# Substitutions in a minibinder against an archaeal V-ATPase subunit E

The starting design is a 68-residue minibinder that lays its second helix against a largely helical face of the target, V-ATPase subunit E from a Candidatus Bathyarchaeota archaeon. All structures and outcomes described here are computed, and none has been measured.

Target sequence: MSKSTMDLEANLIERVIEQRNKLLEDAENKVRTIKRSGVEEVARILANSEAEILSMIGSDLNATRDRIIGAAQLEGRKVILLTRQSILVGIFDKVLERLQGVAMGGEATVDKGRVLISLITEAATAIGGEEFIISANKADLEYLEKNLGNIHMALKKSIGEIRISVDSDPLNVVGGVVVRNSDGNKTYHNTFEGRLANVRARLESEIAENLGVL

Starting binder sequence: MTKEEFELVMASYDQQISAAEGLIKEIEDDDDASGGEEFDKLILKFIYEDTIKEKKEMRDKYYKENGL

Predicted starting complex, target first:
């Protein structure tokens, strides 16, 4: 599929940023115009310009110019790649902070109960069986214990007759759940950190493939 | 900085912002997700929102530095 704009690469995200994802050598003072995420557009324009220039100029001058332009282009790409890496790290740090807010109940647009039910449902479905033990951090445990009847009813609607209990020992995680079957031999980790890491890894792969874009 | 270069850069920022906004809308319109996929959509929405904020800041800085 798409996403709306092919420039963002990613079918990533559904084509986004595709949707939307560095190393520079010594290019010395080149290419500031590349820092705008339009790397593919700029590379295409530069290649066309290089071809035109070569067709218009003698071979010795072309060789000298190509060496100077190439070094500057490589240095500019290095700066752009390092800048994109820094921006991506910053975005993921901000997203982790927002996920901490979801766990604390401070993100008004996010229904914490729905989030927990979704993560528990996936985990229970993957493990299989009829009886599960849920572990979470202290805040999520308090929510789960206070709302266990409602959560049980929602899980029953989604995956049928099951029994759930809550492990009173809190986990040291930002949020989310770890679910195990009653025998303890199957465990499914569905923490906020784990989900974010998986999304990040997928996005970084797409950015490396497309030279980034975000 | 020529007027054409300025307009091209501004249009590029606007296109990137609009594309990210479209991705958020696709997430909001998709009712079929379940389980951890639903949570991954929340993560993606946060990423897109923070990216839009970053691109708007970059656009505004560019305008301030190069606008005529």
């Amino acid at each position: 599929m798409s996403k709306s704009t092919m420039d963002l690469e990613a079918n990533l995200i559904e084509r986004v940023i595709e949707q939307r994802n560095k190393l520079l050598e010594d290019a010395e003072n080149k290419v500031r115009t590349i820092k705008r995420s339009g790397v593919e557009e700029v590379a295409r324009i530069l290649a066309n310009s290089e071809a035109e220039i070569l067709s218009m100029i003698g071979s010795d001058l072309n060789a000298t110019r190509d060496r100077i332009i190439g070094a500057a282009q490589l240095e500019g790409r290095k700066v752009i790649l390092l800048t994109r890496q820094s921006i991506l790290v910053g975005i993921f740090d901000k997203v982790l902070e927002r996920l901490q807010g979801v766990a604390m109940g401070g993100e008004a647009t996010v229904d914490k109960g729905r989030v927990l039910i979704s993560l528990i449902t996936e985990a229970a479905t993957a493990i299989g069986g009829e009886e599960f033990i849920i572990s979470a951090n202290k805040a999520d445990l308090e929510y789960l214990e206070k709302n266990l009847g409602n959560i049980h009813m929602a899980l029953k609607k989604s995956i049928g007759e099951i029994r759930i209990s809550v492990d009173s020992d809190p986990l040291n995680v930002v949020g989310g759940v770890v679910v195990r079957n009653s025998d303890g031999n199957k465990t499914y980790h569905n923490t906020f950190e784990g989900r974010l890491a998986n999304v990040r890894a997928r996005l970084e792969s797409e950015i490396a493939e497309n030279l980034g874009v975000l | 900085m020529t007027k054409e270069e300025f307009e091209l850069v501004m249009a590029s920022y606007d296109q990137q912002i609009s594309a990210a906004e479209g991705l958020i809308k696709e997430i909001e319109d998709d009712d079929d997700a379940s389980g951890g996929e639903e949570f991954d959509k929340l993560i993606l929405k946060f990423i897109y929102e923070d990216t839009i904020k970053e691109k708007k800041e970059m656009r505004d800085k560019y305008y301030k530095e190069n606008g005529l």

Binder Phe39, Ile43, Phe46 and Ile47 cover a hydrophobic stretch of the target that includes Phe92, Val95, Leu99, Val115, Leu119, Phe192, Leu196 and Val199. Beside them, binder Leu42 meets target Val110, and binder Leu44 meets target Val199.

Salt bridges line the edges: binder Glu38 pairs with target Arg114, Asp40 with Arg195, and both Glu49 and Asp50 with Arg98. The backbone of binder Gly36 hydrogen-bonds to target Glu122 and Arg195. Each mutant is built on, and compared with, the best design so far, called the reference.

## 1. E54V

E54V is predicted to strengthen binding. Binder Glu54, on the second helix, only grazes target Ile87; valine makes a similarly light contact with target Ile91, and the pose shifts. Removing a charge beside these hydrophobic side chains plausibly helps, though so small a contact may not be the whole explanation. This mutant becomes the reference.

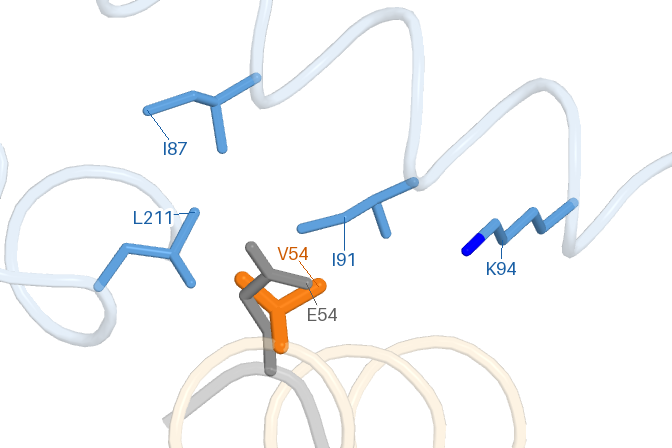
E54V near target Ile87, Ile91, Lys94 and Leu211, with the old side chain gray, the new one orange and target residues blue. These views use one predicted model apiece and draw its polar contacts as dashes; only those that persist from model to model count as bonds in the text.

## 2. G35Q + E38D

Together, G35Q + E38D leave predicted binding about the same. Binder Gly35, in the loop, has only glancing contact with target Ser118 and Glu122, whereas Gln35 lies against target Arg114 and forms a main-chain hydrogen bond with Asp111. The shorter binder Asp38 loses the glutamate's salt bridge to Arg114 and hydrogen bond to Ser118.

The pose shifts, binder Asp32 and Glu37 pair with Arg114, and binder Gly36 gives up its hydrogen bonds. One polar network seems to replace another of similar worth, and the reference stays.

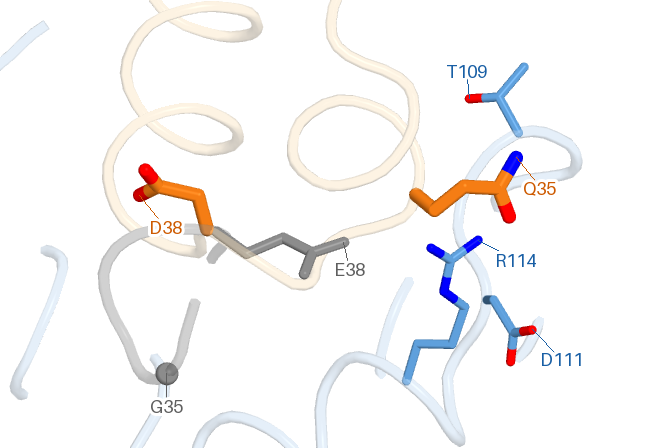
G35Q + E38D near target Thr109, Asp111 and Arg114, with the old binder laid onto the new pose.

## 3. D50W

D50W brings no appreciable predicted change. Binder Asp50 bridges to target Arg98; tryptophan instead rests against target Ile91 and Lys94 in a shifted pose. The added packing may simply offset the lost charge pair. Asp50 stays in the reference.

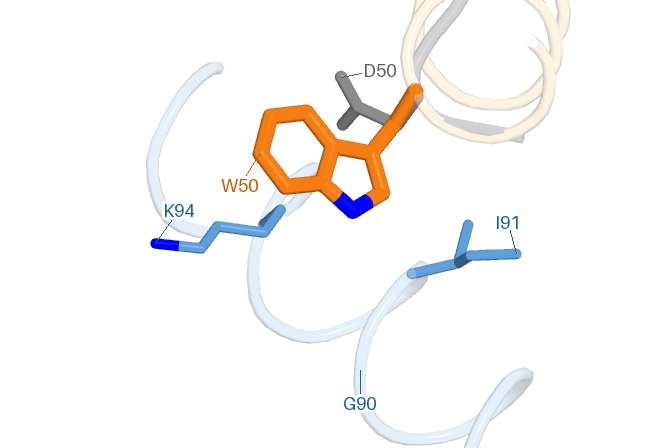
D50W beside target Gly90, Ile91 and Lys94, with the old binder laid onto the new pose.

## 4. I47Q

I47Q is predicted to weaken binding greatly. Binder Ile47 nestles among target Phe92, Val95 and Ile207, and glutamine retains only Phe92. The likely cost is twofold: packing is lost, and an amide sits among side chains that offer it no good hydrogen-bond partner. A new contact between binder Phe46 and target Val110 does not compensate, so Ile47 is kept.

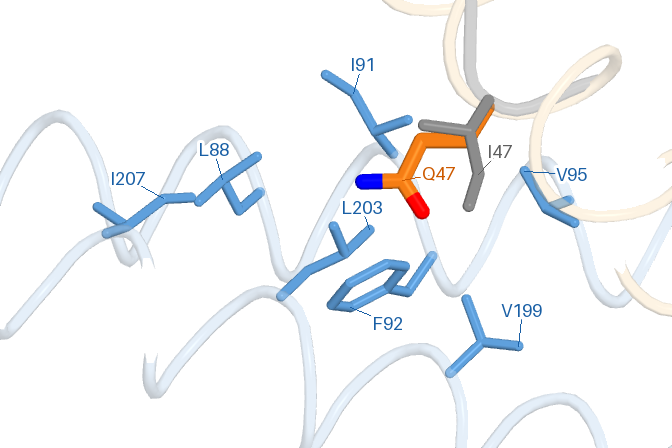
I47Q among target Leu88, Ile91, Phe92, Val95, Val199, Leu203 and Ile207.

## 5. E38A

With E38A, predicted binding is essentially unchanged. Alanine loses everything binder Glu38 does with target Arg114 and Ser118 and finds no lasting replacement. These contacts evidently contribute little, perhaps because water competes well for charged groups at the edge of an interface. The reference is unaltered.

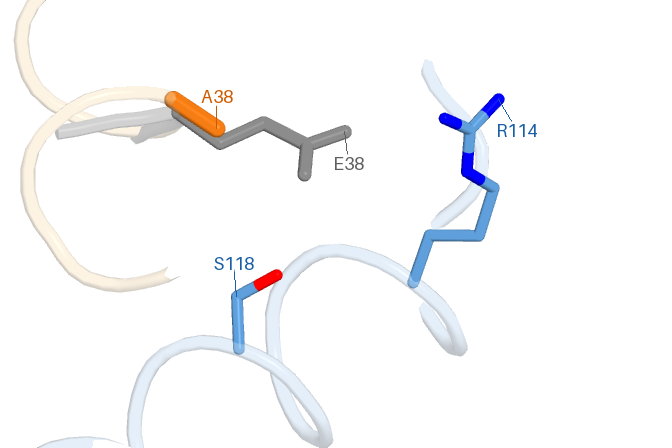
E38A opposite target Arg114 and Ser118.

## 6. D40V + L42E

D40V + L42E gives a large predicted loss, and the mutant cannot be placed reliably on the target. In the reference, binder Asp40 bridges to target Arg195 and Arg202 and touches Val199, while binder Leu42 leans on target Val110. Valine cannot pair with the arginines, and glutamate is a poor match for Val110. Either mismatch could be responsible, and neither substitution is carried forward.

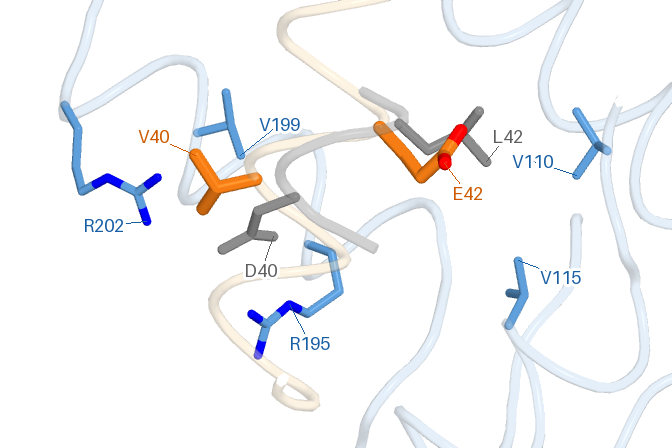
D40V + L42E laid onto the earlier design's pose, with target Val110, Val115, Arg195, Val199 and Arg202.

## 7. D29N

D29N is predicted to be neutral. Position 29, on the binder's first helix, has no persistent contact with the target as either aspartate or asparagine, so its charge appears to matter little. The reference stands.

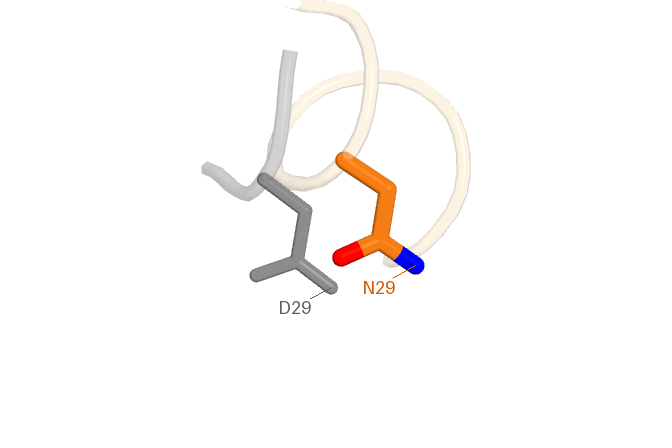
D29N, with no target residue close enough to draw.

## 8. G36D

For G36D, the prediction is neither a gain nor a loss. The backbone hydrogen bonds from binder Gly36 to target Glu122 and Arg195 disappear, and aspartate makes no stable contact of its own. Those bonds therefore look dispensable, although Gly36 remains in the reference.

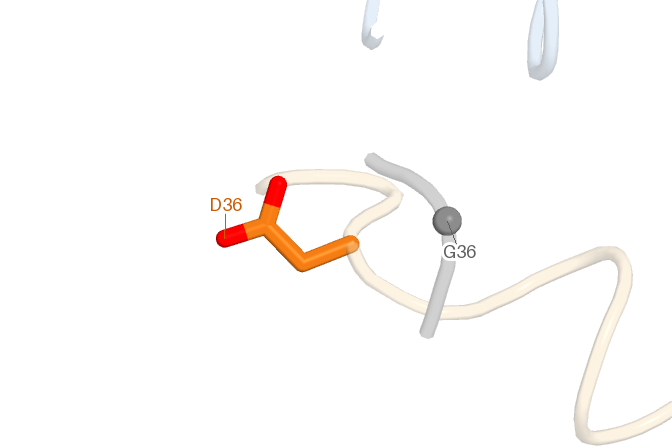
G36D with the old binder laid onto the new pose and no target residue near enough to draw.

## 9. F39H + E49N

A large predicted loss follows F39H + E49N, leaving no dependable model of the complex. Binder Phe39 normally fills a pocket formed by target Leu99, Val115, Leu119, Phe192 and Arg195, and binder Glu49 pairs with target Arg98. Putting a smaller, polar ring in that mostly hydrophobic pocket is the likelier cause, but asparagine also removes a charge, and this mutant cannot separate the two. Both substitutions are dropped.

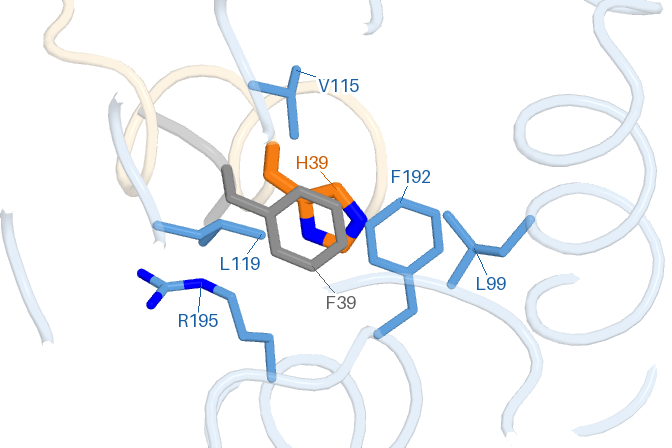
F39H among target Leu99, Val115, Leu119, Phe192 and Arg195.

## 10. G36A

G36A leaves predicted binding where it was. The pose shifts, and binder Ala36 keeps the backbone hydrogen bond to target Arg195 while touching Glu122 instead of hydrogen-bonding to it. As with aspartate, the site accepts a side chain without apparent benefit, and the reference keeps glycine.

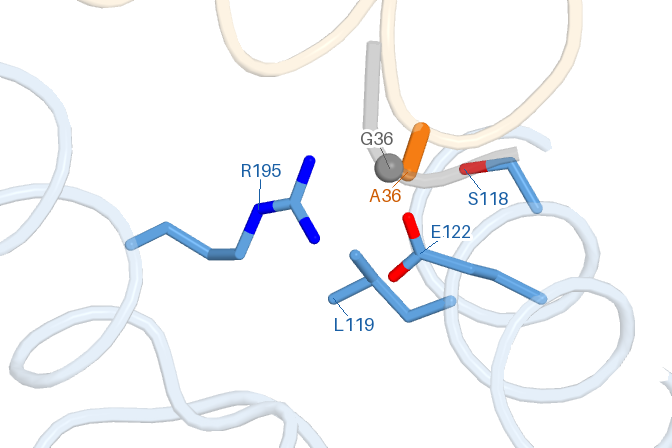
G36A beside target Ser118, Leu119, Glu122 and Arg195.

## 11. A20P + L23K

A20P + L23K yields a predicted gain. Both positions lie on the binder's first helix, and neither originally has a steady hold on the target. Pro20 still has none, while Lys23 just brushes target Glu206. Charge attraction may help, and proline, which usually disturbs a helix, could alter its shape, but the contacts do not really explain the result. The pair enters the reference together.

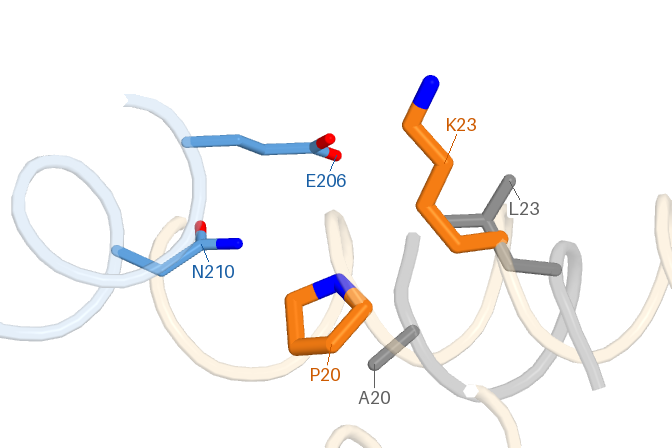
A20P + L23K near target Glu206 and Asn210.

## 12. L44E + D50H

L44E + D50H is predicted to strengthen binding. Binder Leu44 lies against target Val199 and Leu203; glutamate keeps the Leu203 contact and adds a salt bridge to Arg202, which suits a position where hydrophobic and basic surfaces meet. Binder His50 exchanges the aspartate's salt bridge for packing against target Lys94 and Arg98.

Elsewhere, binder Gln16 gains a backbone hydrogen bond with target Asn210, binder Phe46 contacts target Glu107, and binder Tyr48 reaches target Glu206. Neither substitution is tested alone, so the credit belongs to the pair, which joins the reference.

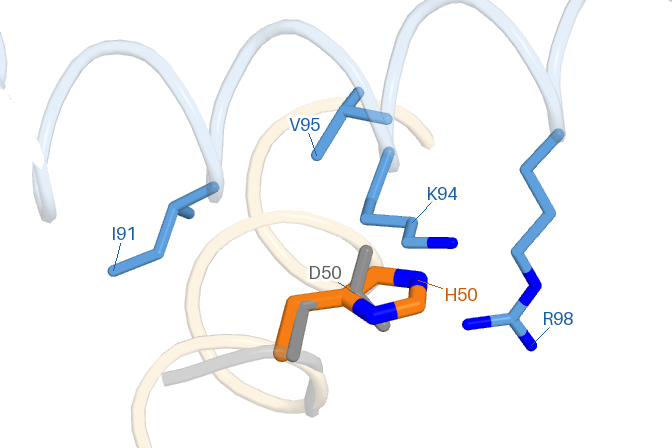
D50H beside target Ile91, Lys94, Val95 and Arg98.

## 13. S12A + E49Q

S12A + E49Q makes little predicted difference. Binder position 12, on the first helix, stays clear of the target with either residue. Binder Gln49 turns the salt bridge with target Arg98 into a hydrogen bond, so a charge seems unnecessary here. That points further toward Phe39 as the cause of the loss with F39H + E49N, although asparagine is shorter than glutamine and may behave differently. The reference does not change.

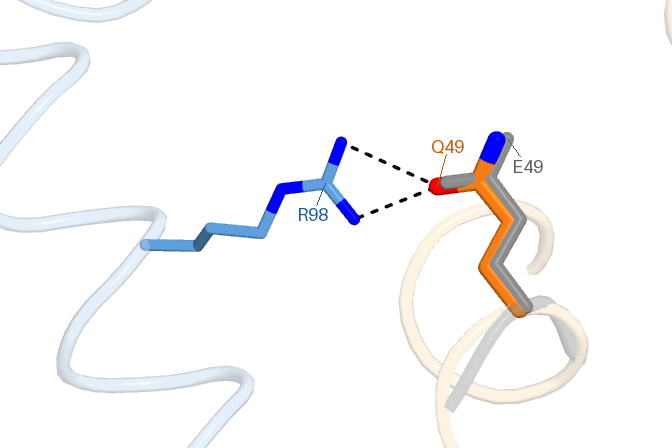
E49Q opposite target Arg98, with the old binder laid onto the new pose.

## 14. A19I

Predicted binding holds level with A19I. Binder Ala19 has no regular partner on the target, and isoleucine only skims target Asn210, while binder Glu38 loses its packing against target Arg114. A marginal contact with a polar residue probably buries too little to matter. Ala19 is retained.

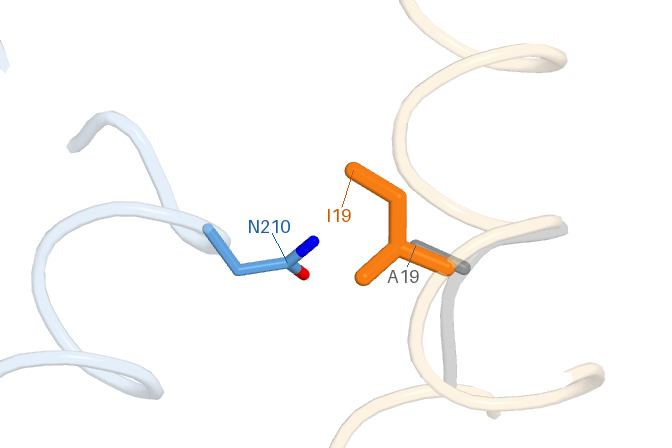
A19I near target Asn210.

## 15. A19I + E49Q

Combining A19I + E49Q produces no clear predicted change. Binder Ile19 again skims target Asn210, and binder Gln49 hydrogen-bonds to target Arg98 in place of the salt bridge. Binder Thr51 gains contact with target Ile207 and Leu211, and binder Val54 with Leu211, but the Glu38–Arg114 and Phe46–Glu107 packing between binder and target is lost. These changes appear to balance, and the reference stays.

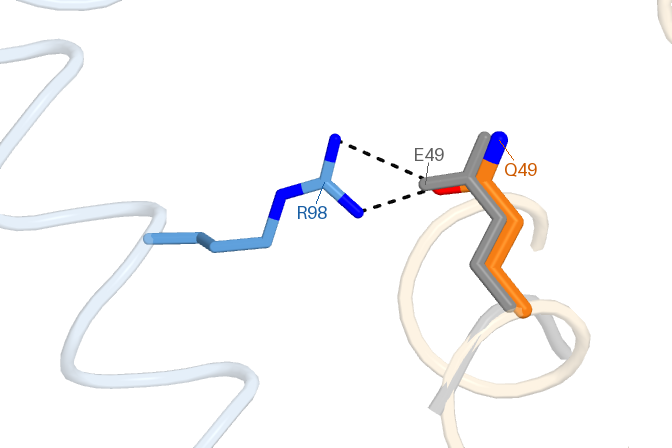
E49Q next to target Arg98.

## The best design and what the target wants

The best design is mutant 12, carrying A20P + L23K + L44E + D50H + E54V. It has a confidently modelled interface and shows a large predicted gain over the start.

Final binder sequence: MTKEEFELVMASYDQQISAPEGKIKEIEDDDDASGGEEFDKLIEKFIYEHTIKVKKEMRDKYYKENGL

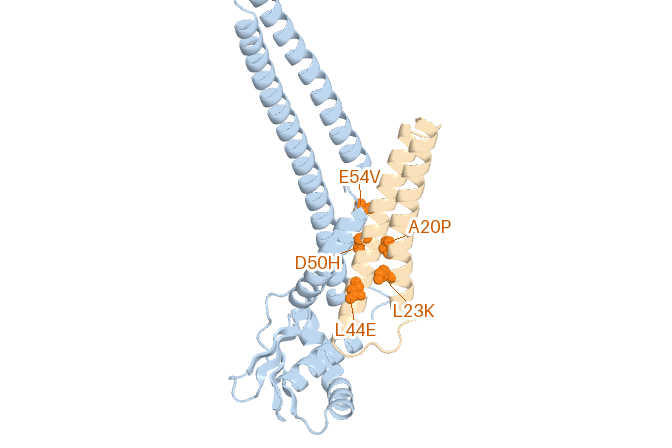
The final complex, with the target pale blue, the binder pale orange and side chains that differ from the start as orange spheres.

The predictions favor a helix presenting large hydrophobic side chains at binder positions 39, 43, 46 and 47. The evidence is direct for Ile47, comes from a double mutant for Phe39, and rests on contacts alone for Ile43 and Phe46. Binder Tyr48 extends this surface over target Leu203 and Ile207.

Around that core, they favor acids at binder positions 40 and 44 facing target Arg195 and Arg202, leucine at 42, and histidine at 50, all judged from paired substitutions, along with valine over glutamate at 54. Pro20 and Lys23 are favored as a pair, for unclear reasons. Binder positions 36 and 38 tolerate losing their polar contacts, and 49 accepts glutamine. The changes to avoid are polar side chains in the hydrophobic sites at 47 and probably 39, and removing the acid at 40 while introducing one at 42.